# Mutations in a nanobody modelled against MliC

The nanobody covers a β-strand, the loop leading into it and the acidic C-terminal tail of MliC, the membrane-bound inhibitor of c-type lysozyme from Pseudochrobactrum asaccharolyticum. Every structure and binding outcome described here is computed, not measured.

Target sequence: MKIIAGTALTTLAVLFSGATAFAAPTYLSCEFSGSQVFNFALDESKGTFGVYVPASGSERSAEGTFADGKASLNEGSVAWEIDLAKNTIIRDKRMVGEKDNGTCKSITAAESGFEE

Starting nanobody: QVQLQESGGGLVQAGGSLRLSCAASGNISSFYKTGWYRQAPGKERELVASISRSGGTNYADSVKGRFTISRDNAKNTVYLQMNSLKPEDTAVYYCAAAERYYYPSTGYWEATYKYWGQGTQVTVSS

Predicted complex (target, then binder):
């Protein structure tokens, strides 16, 4: 939002501060050992956590949890936790009781594989 | 009910070009995504390229800059233009179309490639 500070006219900011923030979704590409890649679409304003697998074209989305600089989603068989400050990810392979770590980088919506 | 039929495969020398076509029996613009997959002998089937209902495209890293997916809604056809072909591009190429499923009880959705063609062989000789 741009407020024209020099405007003498009263700007009625109907805006409750954060409610009208036009934050774009964050798109990440995360790589695990063995060159396994997953792309994510994280939209805190809508509370959605999308997963795209470039190798197979698998694509899905669900309500995620966004707290303390982290985004997470539990899909049952697998759970994800992304640390947005560190650009790291934990994958919890719940069916086999194993966890592994990956590293993430920002990508554009066009690079992500998600339909806009 | 929906049928997809590939054509345009064949034998081509490395560095050459080939265009694959995928004709659909249904309205191809109504699918969530349409894409090309390939499977080389002894390997898993992999996504090569996809085009969404809105026209957005996505490519495997191994083909970026060489392959182009496009759609002609009037002809109900999706194309894969393959340039600068390499022997490692040798595979059976499949056309596939995806639908989106929505699960109201949880708000979860996913896209699934439900319809598949029979495949067309592409062989790139060195």
């Amino acid at each position: 939002m741009k407020i024209i500070a020099g405007t003498a006219l009263t700007t009625l900011a109907v805006l409750f501060s954060g409610a009208t923030a036009f934050a774009a979704p964050t798109y990440l590409s995360c790589e695990f050992s063995g060159s396994q890649v997953f792309n994510f679409a994280l939209d805190e304003s809508k509370g959605t956590f999308g997963v795209y697998v470039p190798a197979s074209g698998s694509e899905r989305s669900a309500e995620g949890t966004f707290a303390d600089g982290k985004a997470s989603l539990n899909e049952g068989s697998v759970a994800w936790e992304i640390d947005l400050a560190k650009n790291t990810i934990i994958r919890d392979k719940r069916m086999v009781g194993e966890k592994d770590n990956g590293t993430c980088k920002s990508i554009t919506a066009a690079e992500s594989g998600f339909e806009e | 009910q929906v049928q997809l039929q590939e054509s345009g495969g064949g034998l081509v020398q490395a560095g050459g070009s080939l265009r694959l076509s995928c004709a659909a029996s249904g309205n191809i613009s109504s699918f969530y995504k349409t894409g090309w997959y390939r499977q080389a002998p002894g390997k898993e089937r992999e996504l090569v390229a996809s085009i969404s209902r809105s026209g957005g495209t996505n490519y495997a890293d191994s083909v970026k800059g060489r392959f182009t997916i496009s759609r002609d809604n009037a002809k109900n056809t999706v194309y894969l233009q393959m340039n600068s072909l390499k022997p490692e591009d040798t595979a059976v190429y499949y056309c596939a179309a995806a639908e989106r499923y929505y699960y109201p009880s949880t708000g979860y959705w996913e896209a699934t490639y439900k319809y598949w063609g029979q495949g067309t062989q592409v062989t790139v000789s060195s």

Numbering is sequential along each chain, without an antibody numbering scheme. All mutations are in the binder, and each mutant is compared with the template, the best design up to that point.

Initially, the binder's CDR3 runs along target residues Glu59 to Ala62. CDR1 meets target Glu59 and the tail, CDR2 meets target Glu115, and the framework touches target Ala55 and Ser56.

## 1. Position 107 in CDR3

Gly107→Phe is predicted to impair binding. The glycine only grazes target Ser61, whereas the phenyl ring lies against target Glu63. Binder Tyr32 gains a hydrogen bond to the target Glu115 backbone, but binder Tyr108 loses its packing on target Arg60, which may outweigh the gains.

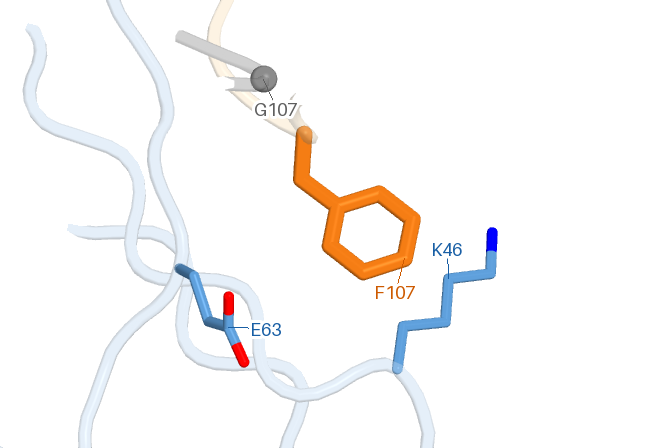
Gly107→Phe near target Lys46 and Glu63, with the old side chain gray, the new one orange and target residues blue. In every panel, a dashed line is a polar contact in that particular model; the text follows the consensus of the predictions, so the two can differ.

## 2. Position 110 in CDR3

With Glu110→Asp, predicted affinity decreases. The glutamate rests against target Arg60, and the mutant has no reliable pose. Aspartate keeps the charge but is shorter, so reach may matter here.

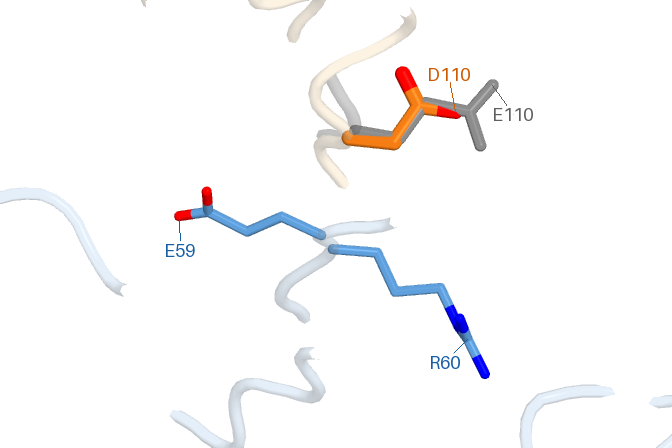
Glu110→Asp with target Glu59 and Arg60.

## 3. Positions 32, 58, 108 and 113

Tyr32→Asn + Asn58→Trp + Tyr108→Phe + Tyr113→Lys is predicted to impair binding severely. In the template, Tyr32 hydrogen-bonds to target Glu59 and Tyr108 leans on target Arg60 and Ala62, while Asn58 (CDR2) and Tyr113 (CDR3) make only glancing contact. The mutant cannot be placed confidently, and no single mutation can be blamed.

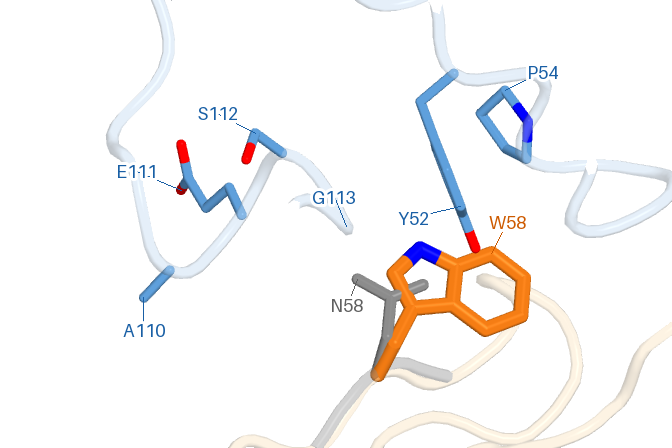
Asn58→Trp overlaid on the template's pose, near target Tyr52, Pro54 and Ala110 to Gly113.

## 4. Position 111 in CDR3

Predicted affinity decreases sharply with Ala111→His. The alanine's backbone hydrogen-bonds to that of target Glu59, and the mutant's pose is uncertain. A bulky ring may prevent the close approach that this pairing requires.

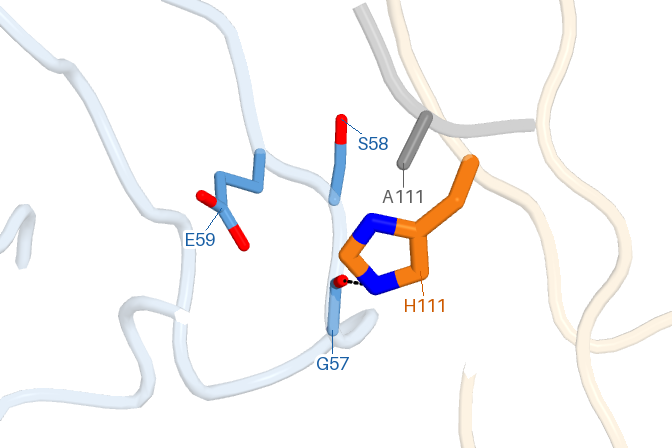
Ala111→His with target Gly57, Ser58 and Glu59.

## 5. Position 32 in CDR1

Tyr32→Ala brings a large decrease in predicted affinity and leaves no dependable pose. Tyrosine hydrogen-bonds to target Glu59 and packs against both it and target Glu115. A methyl group offers neither the donor nor the broad surface.

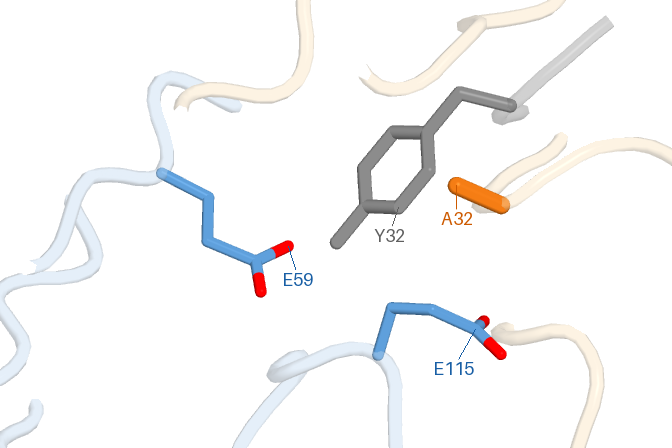
Tyr32→Ala with target Glu59 and Glu115.

## 6. Positions 58, 107, 108 and 110

Asn58→Arg + Gly107→Arg + Tyr108→Arg + Glu110→Phe is predicted to impair binding. The mutations replace both Tyr108 and Glu110, which lie against target Arg60, and add positive charge nearby. Repulsion is possible, but with the pose unresolved and the mutations combined, the cause is unclear.

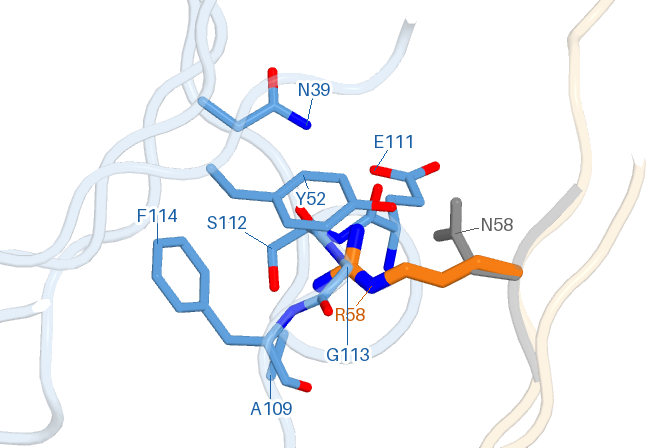
Asn58→Arg overlaid on the template's pose, near target Asn39, Tyr52 and Glu111 to Phe114.

## 7. Position 54 in CDR2

For Ser54→Asp, predicted affinity decreases greatly. Serine hydrogen-bonds to target Glu115 through its backbone and its hydroxyl, and the mutant lacks a trustworthy pose. Aspartate removes the side-chain donor and probably repels the acidic tail.

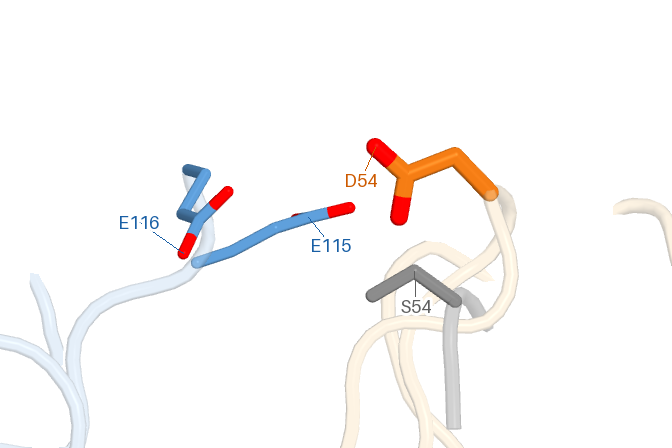
Ser54→Asp with target Glu115 and Glu116.

## 8. Positions 33, 54, 58 and 110

Lys33→Leu + Ser54→Tyr + Asn58→Asp + Glu110→Val is predicted to impair binding strongly, and no clear pose emerges. Lys33, in CDR1, forms a salt bridge with target Glu59 and a hydrogen bond to the target Gly113 backbone. Leucine can make neither, though the simultaneous changes facing target Glu115 and Arg60 could matter as much.

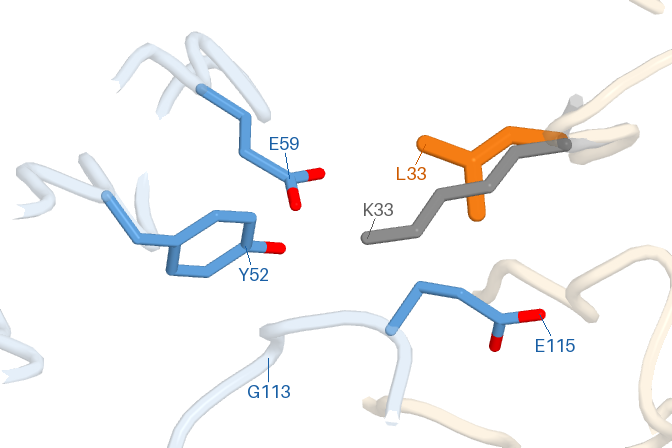
Lys33→Leu overlaid on the template's pose, with target Tyr52, Glu59, Gly113 and Glu115.

## 9. Position 32 in CDR1

Tyr32→Phe decreases predicted affinity, although less than alanine does. The ring remains, but the hydroxyl that bonds to target Glu59 is gone and the pose becomes uncertain. Packing alone seems insufficient between the target's glutamates.

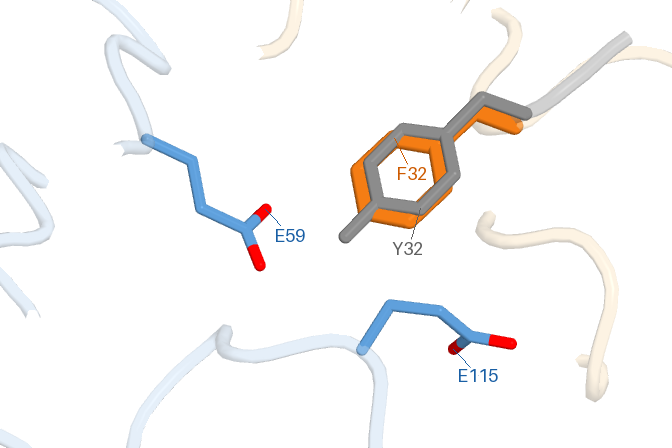
Tyr32→Phe with target Glu59 and Glu115.

## 10. Position 32 in CDR1

Tyr32→His increases predicted affinity, and this mutant becomes the template. Like tyrosine, histidine hydrogen-bonds to target Glu59 and packs against it and target Glu115. Together with the alanine and phenylalanine results, this suggests that the site favors a ring bearing a donor. The matching contacts do not explain histidine's advantage over tyrosine.

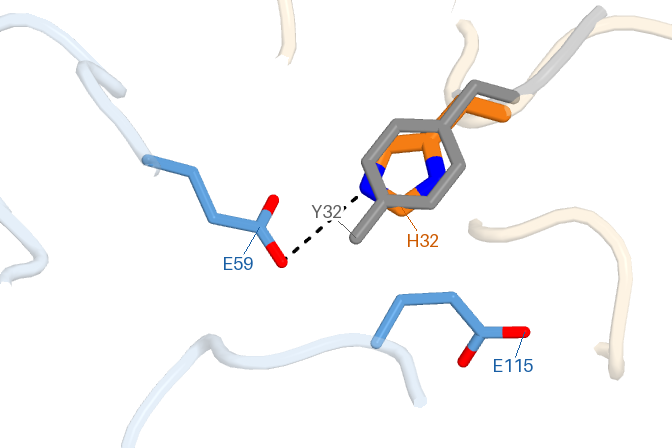
Tyr32→His with target Glu59 and Glu115.

## 11. Positions 52, 107, 108 and 109

With Ser52→Asn + Gly107→Asp + Tyr108→Asn + Trp109→Phe, predicted affinity decreases steeply. In the template, Ser52 hydrogen-bonds to target Glu115, while Trp109 covers target Glu59 to Ser61 and pairs with the Ser61 backbone. Shrinking Trp109 and Tyr108 may uncover the strand, but the mutant has no convincing pose and the effects cannot be separated.

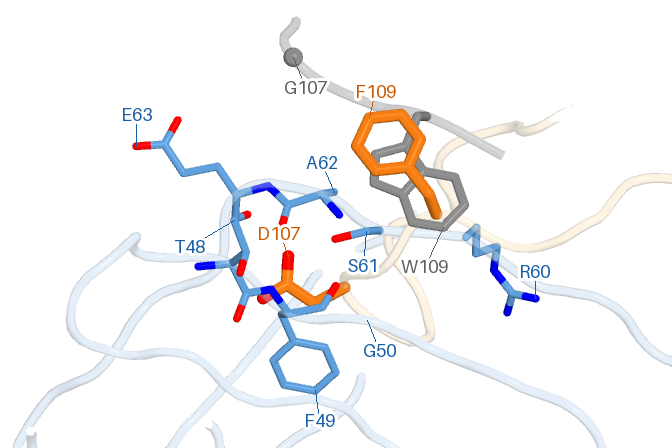
Gly107→Asp + Trp109→Phe overlaid on the template's pose, near target Thr48 to Gly50 and Arg60 to Glu63.

## 12. Position 107 in CDR3

Gly107→Phe, now in the His32 template, is predicted to impair binding greatly. Glycine again only brushes target Ser61, but this time the mutant cannot be placed reliably. So slight a contact does not explain the result, which might reflect an altered loop shape.

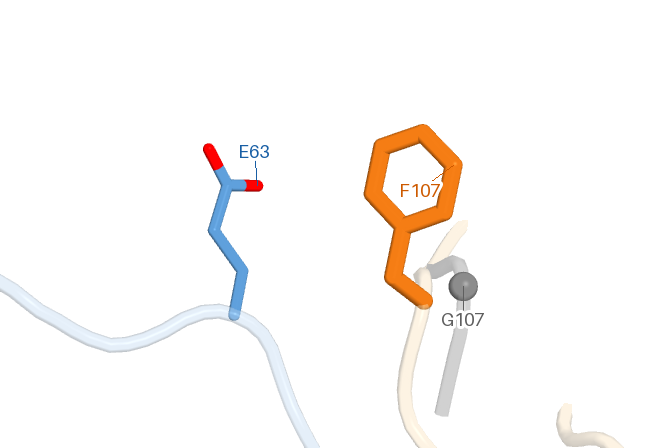
Gly107→Phe with target Glu63.

## 13. Position 52 in CDR2

Predicted affinity decreases markedly with Ser52→Asn alone. Serine both hydrogen-bonds to and nestles against target Glu115, whereas the mutant's pose is undetermined. Asparagine can also donate hydrogen bonds, so its size or geometry is the likelier obstacle.

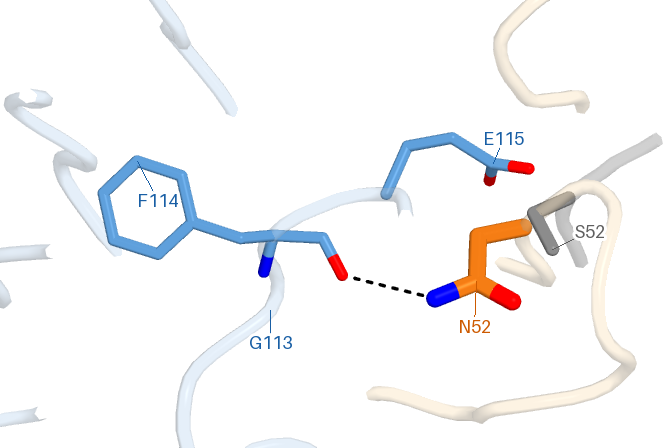
Ser52→Asn with target Gly113, Phe114 and Glu115.

## 14. Position 54 in CDR2

Ser54→Ile is predicted to impair binding severely and yields no settled pose. Isoleucine replaces the hydroxyl that bonds to target Glu115 with branched hydrocarbon. Since neutral isoleucine and acidic aspartate both fare poorly, the small donor itself appears important.

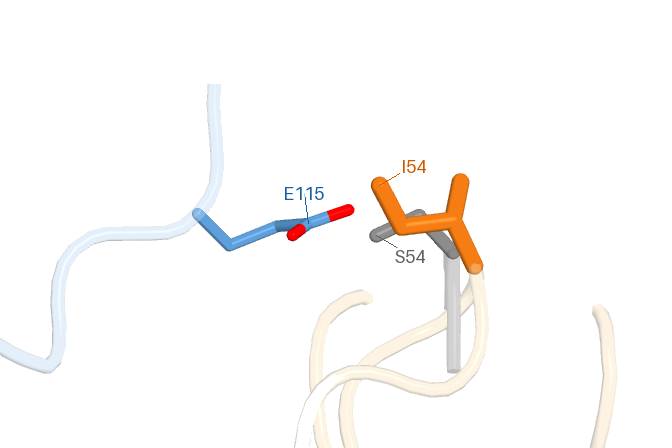
Ser54→Ile overlaid on the template's pose, with target Glu115.

## 15. Position 108 in CDR3

Tyr108→Trp causes a large decrease in predicted affinity. Tyrosine lies on target Arg60 and Ala62, and the mutant's placement is unreliable. The wide, rigid indole may not fit against this part of the strand.

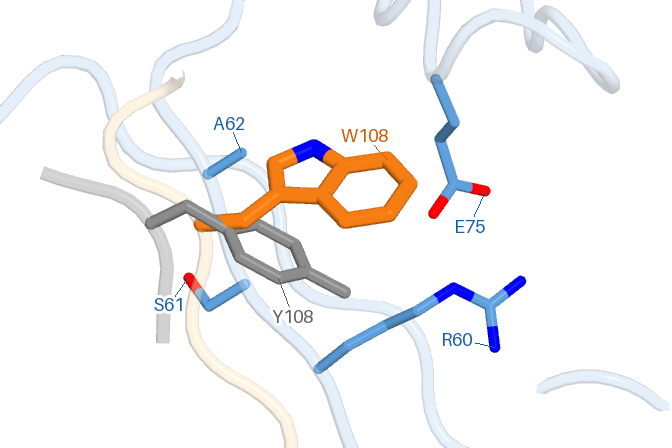
Tyr108→Trp with target Arg60, Ser61, Ala62 and Glu75.

## 16. Position 100 in CDR3

Arg100→Lys is predicted to improve binding and is carried into the template. Arginine skims target Glu115 and Glu116, while lysine skims only Glu116. Both put a positive charge beside the acidic tail, and these faint contacts leave the gain unexplained.

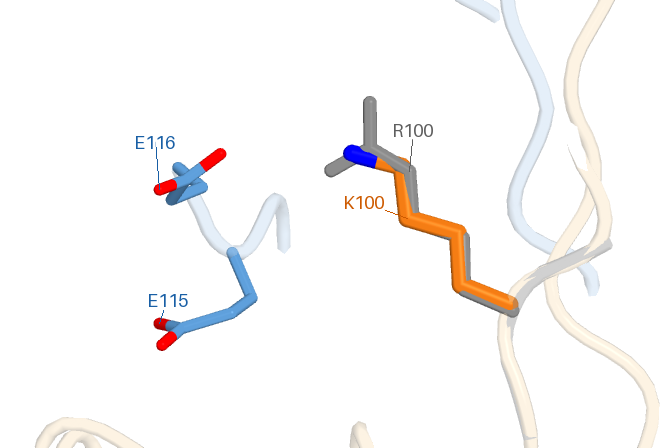
Arg100→Lys with target Glu115 and Glu116.

## 17. Positions 58, 101, 107 and 108

With Asn58→Thr + Tyr101→Thr + Gly107→Phe + Tyr108→Arg, predicted affinity increases, and all of these mutations join the template. Thr58 still grazes target Tyr52 and Gly113 but no longer Glu111, and CDR3 position 101 has no consistent target contact before or after. Phe107 lightly touches target Ala62 and Glu63 instead of Ser61. Arg108 retains the packing on target Ala62 but not on Arg60.

The contacts offer no clear reason for the gain, and no single mutation can be credited. Phe107 is unfavorable alone and Arg108 appears in unfavorable mutant 6, so their effects may depend on the surrounding sequence.

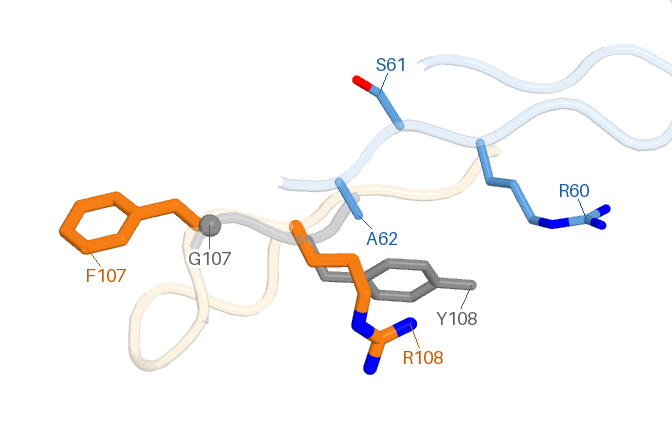
Tyr108→Arg + Gly107→Phe with target Arg60, Ser61 and Ala62.

## 18. Position 100 in CDR3

Lys100→Leu decreases predicted affinity greatly. In the current template, lysine hydrogen-bonds to the backbone of target Glu116, whereas leucine makes no lasting contact. Binder Trp109 also loses its packing on target Glu59, Arg60 and Ser61, suggesting that the lysine helps hold CDR3 in position.

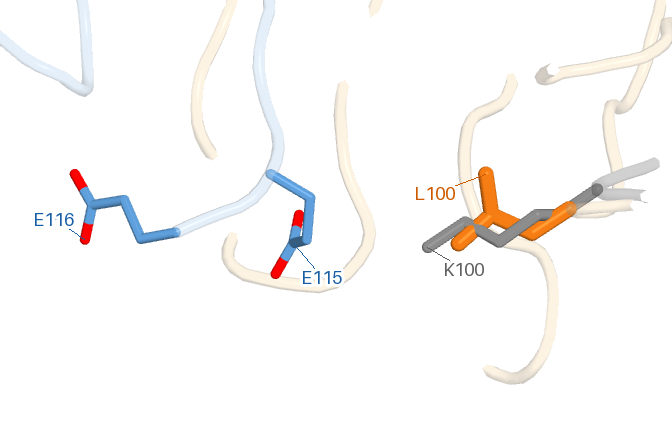
Lys100→Leu with target Glu115 and Glu116.

## The final design

The best design is mutant 17, carrying Tyr32→His + Asn58→Thr + Arg100→Lys + Tyr101→Thr + Gly107→Phe + Tyr108→Arg. Its predicted affinity is far higher than that of the starting nanobody, and its interface is modelled with confidence.

Final nanobody: QVQLQESGGGLVQAGGSLRLSCAASGNISSFHKTGWYRQAPGKERELVASISRSGGTTYADSVKGRFTISRDNAKNTVYLQMNSLKPEDTAVYYCAAAEKTYYPSTFRWEATYKYWGQGTQVTVSS

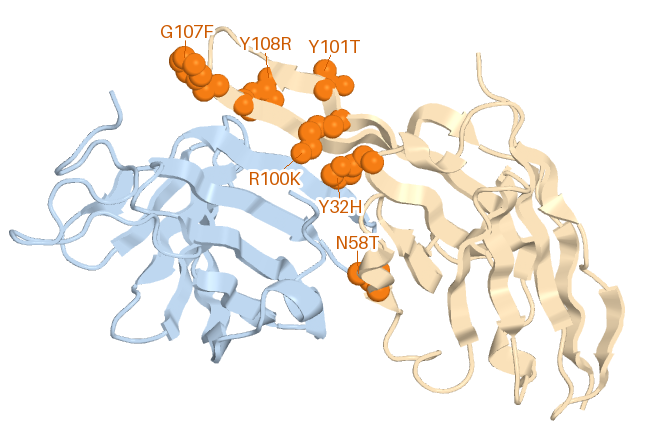
The final complex, with the target pale blue, the binder pale orange and side chains that differ from the start as orange spheres.

## What the predictions favor against MliC

The predictions favor hydrogen-bond donors and positive charge around the target's glutamates. Target Glu59 is met by a polar ring at binder position 32, histidine being the best tried, and by a salt bridge from Lys33. Target Glu115 favors small hydroxyl side chains at binder positions 52 and 54, and lysine is preferred at 100, beside target Glu116.

Along the target strand, binder Trp109 and Ala111 provide backbone pairing, with a broad ring at 109, a small side chain at 111 and a full-length glutamate at 110 against target Arg60. Framework Tyr37 and Leu47, never mutated here, hydrogen-bond to the backbones of target Ser56 and Ala55, respectively.

The predictions disfavor nonpolar replacements at binder positions 32, 54 and 100, aspartate at 54 or 110, and added bulk at 52 or 111. Tryptophan at 108 is also best avoided, and Phe107 and Arg108 are supported only as part of the combination in mutant 17.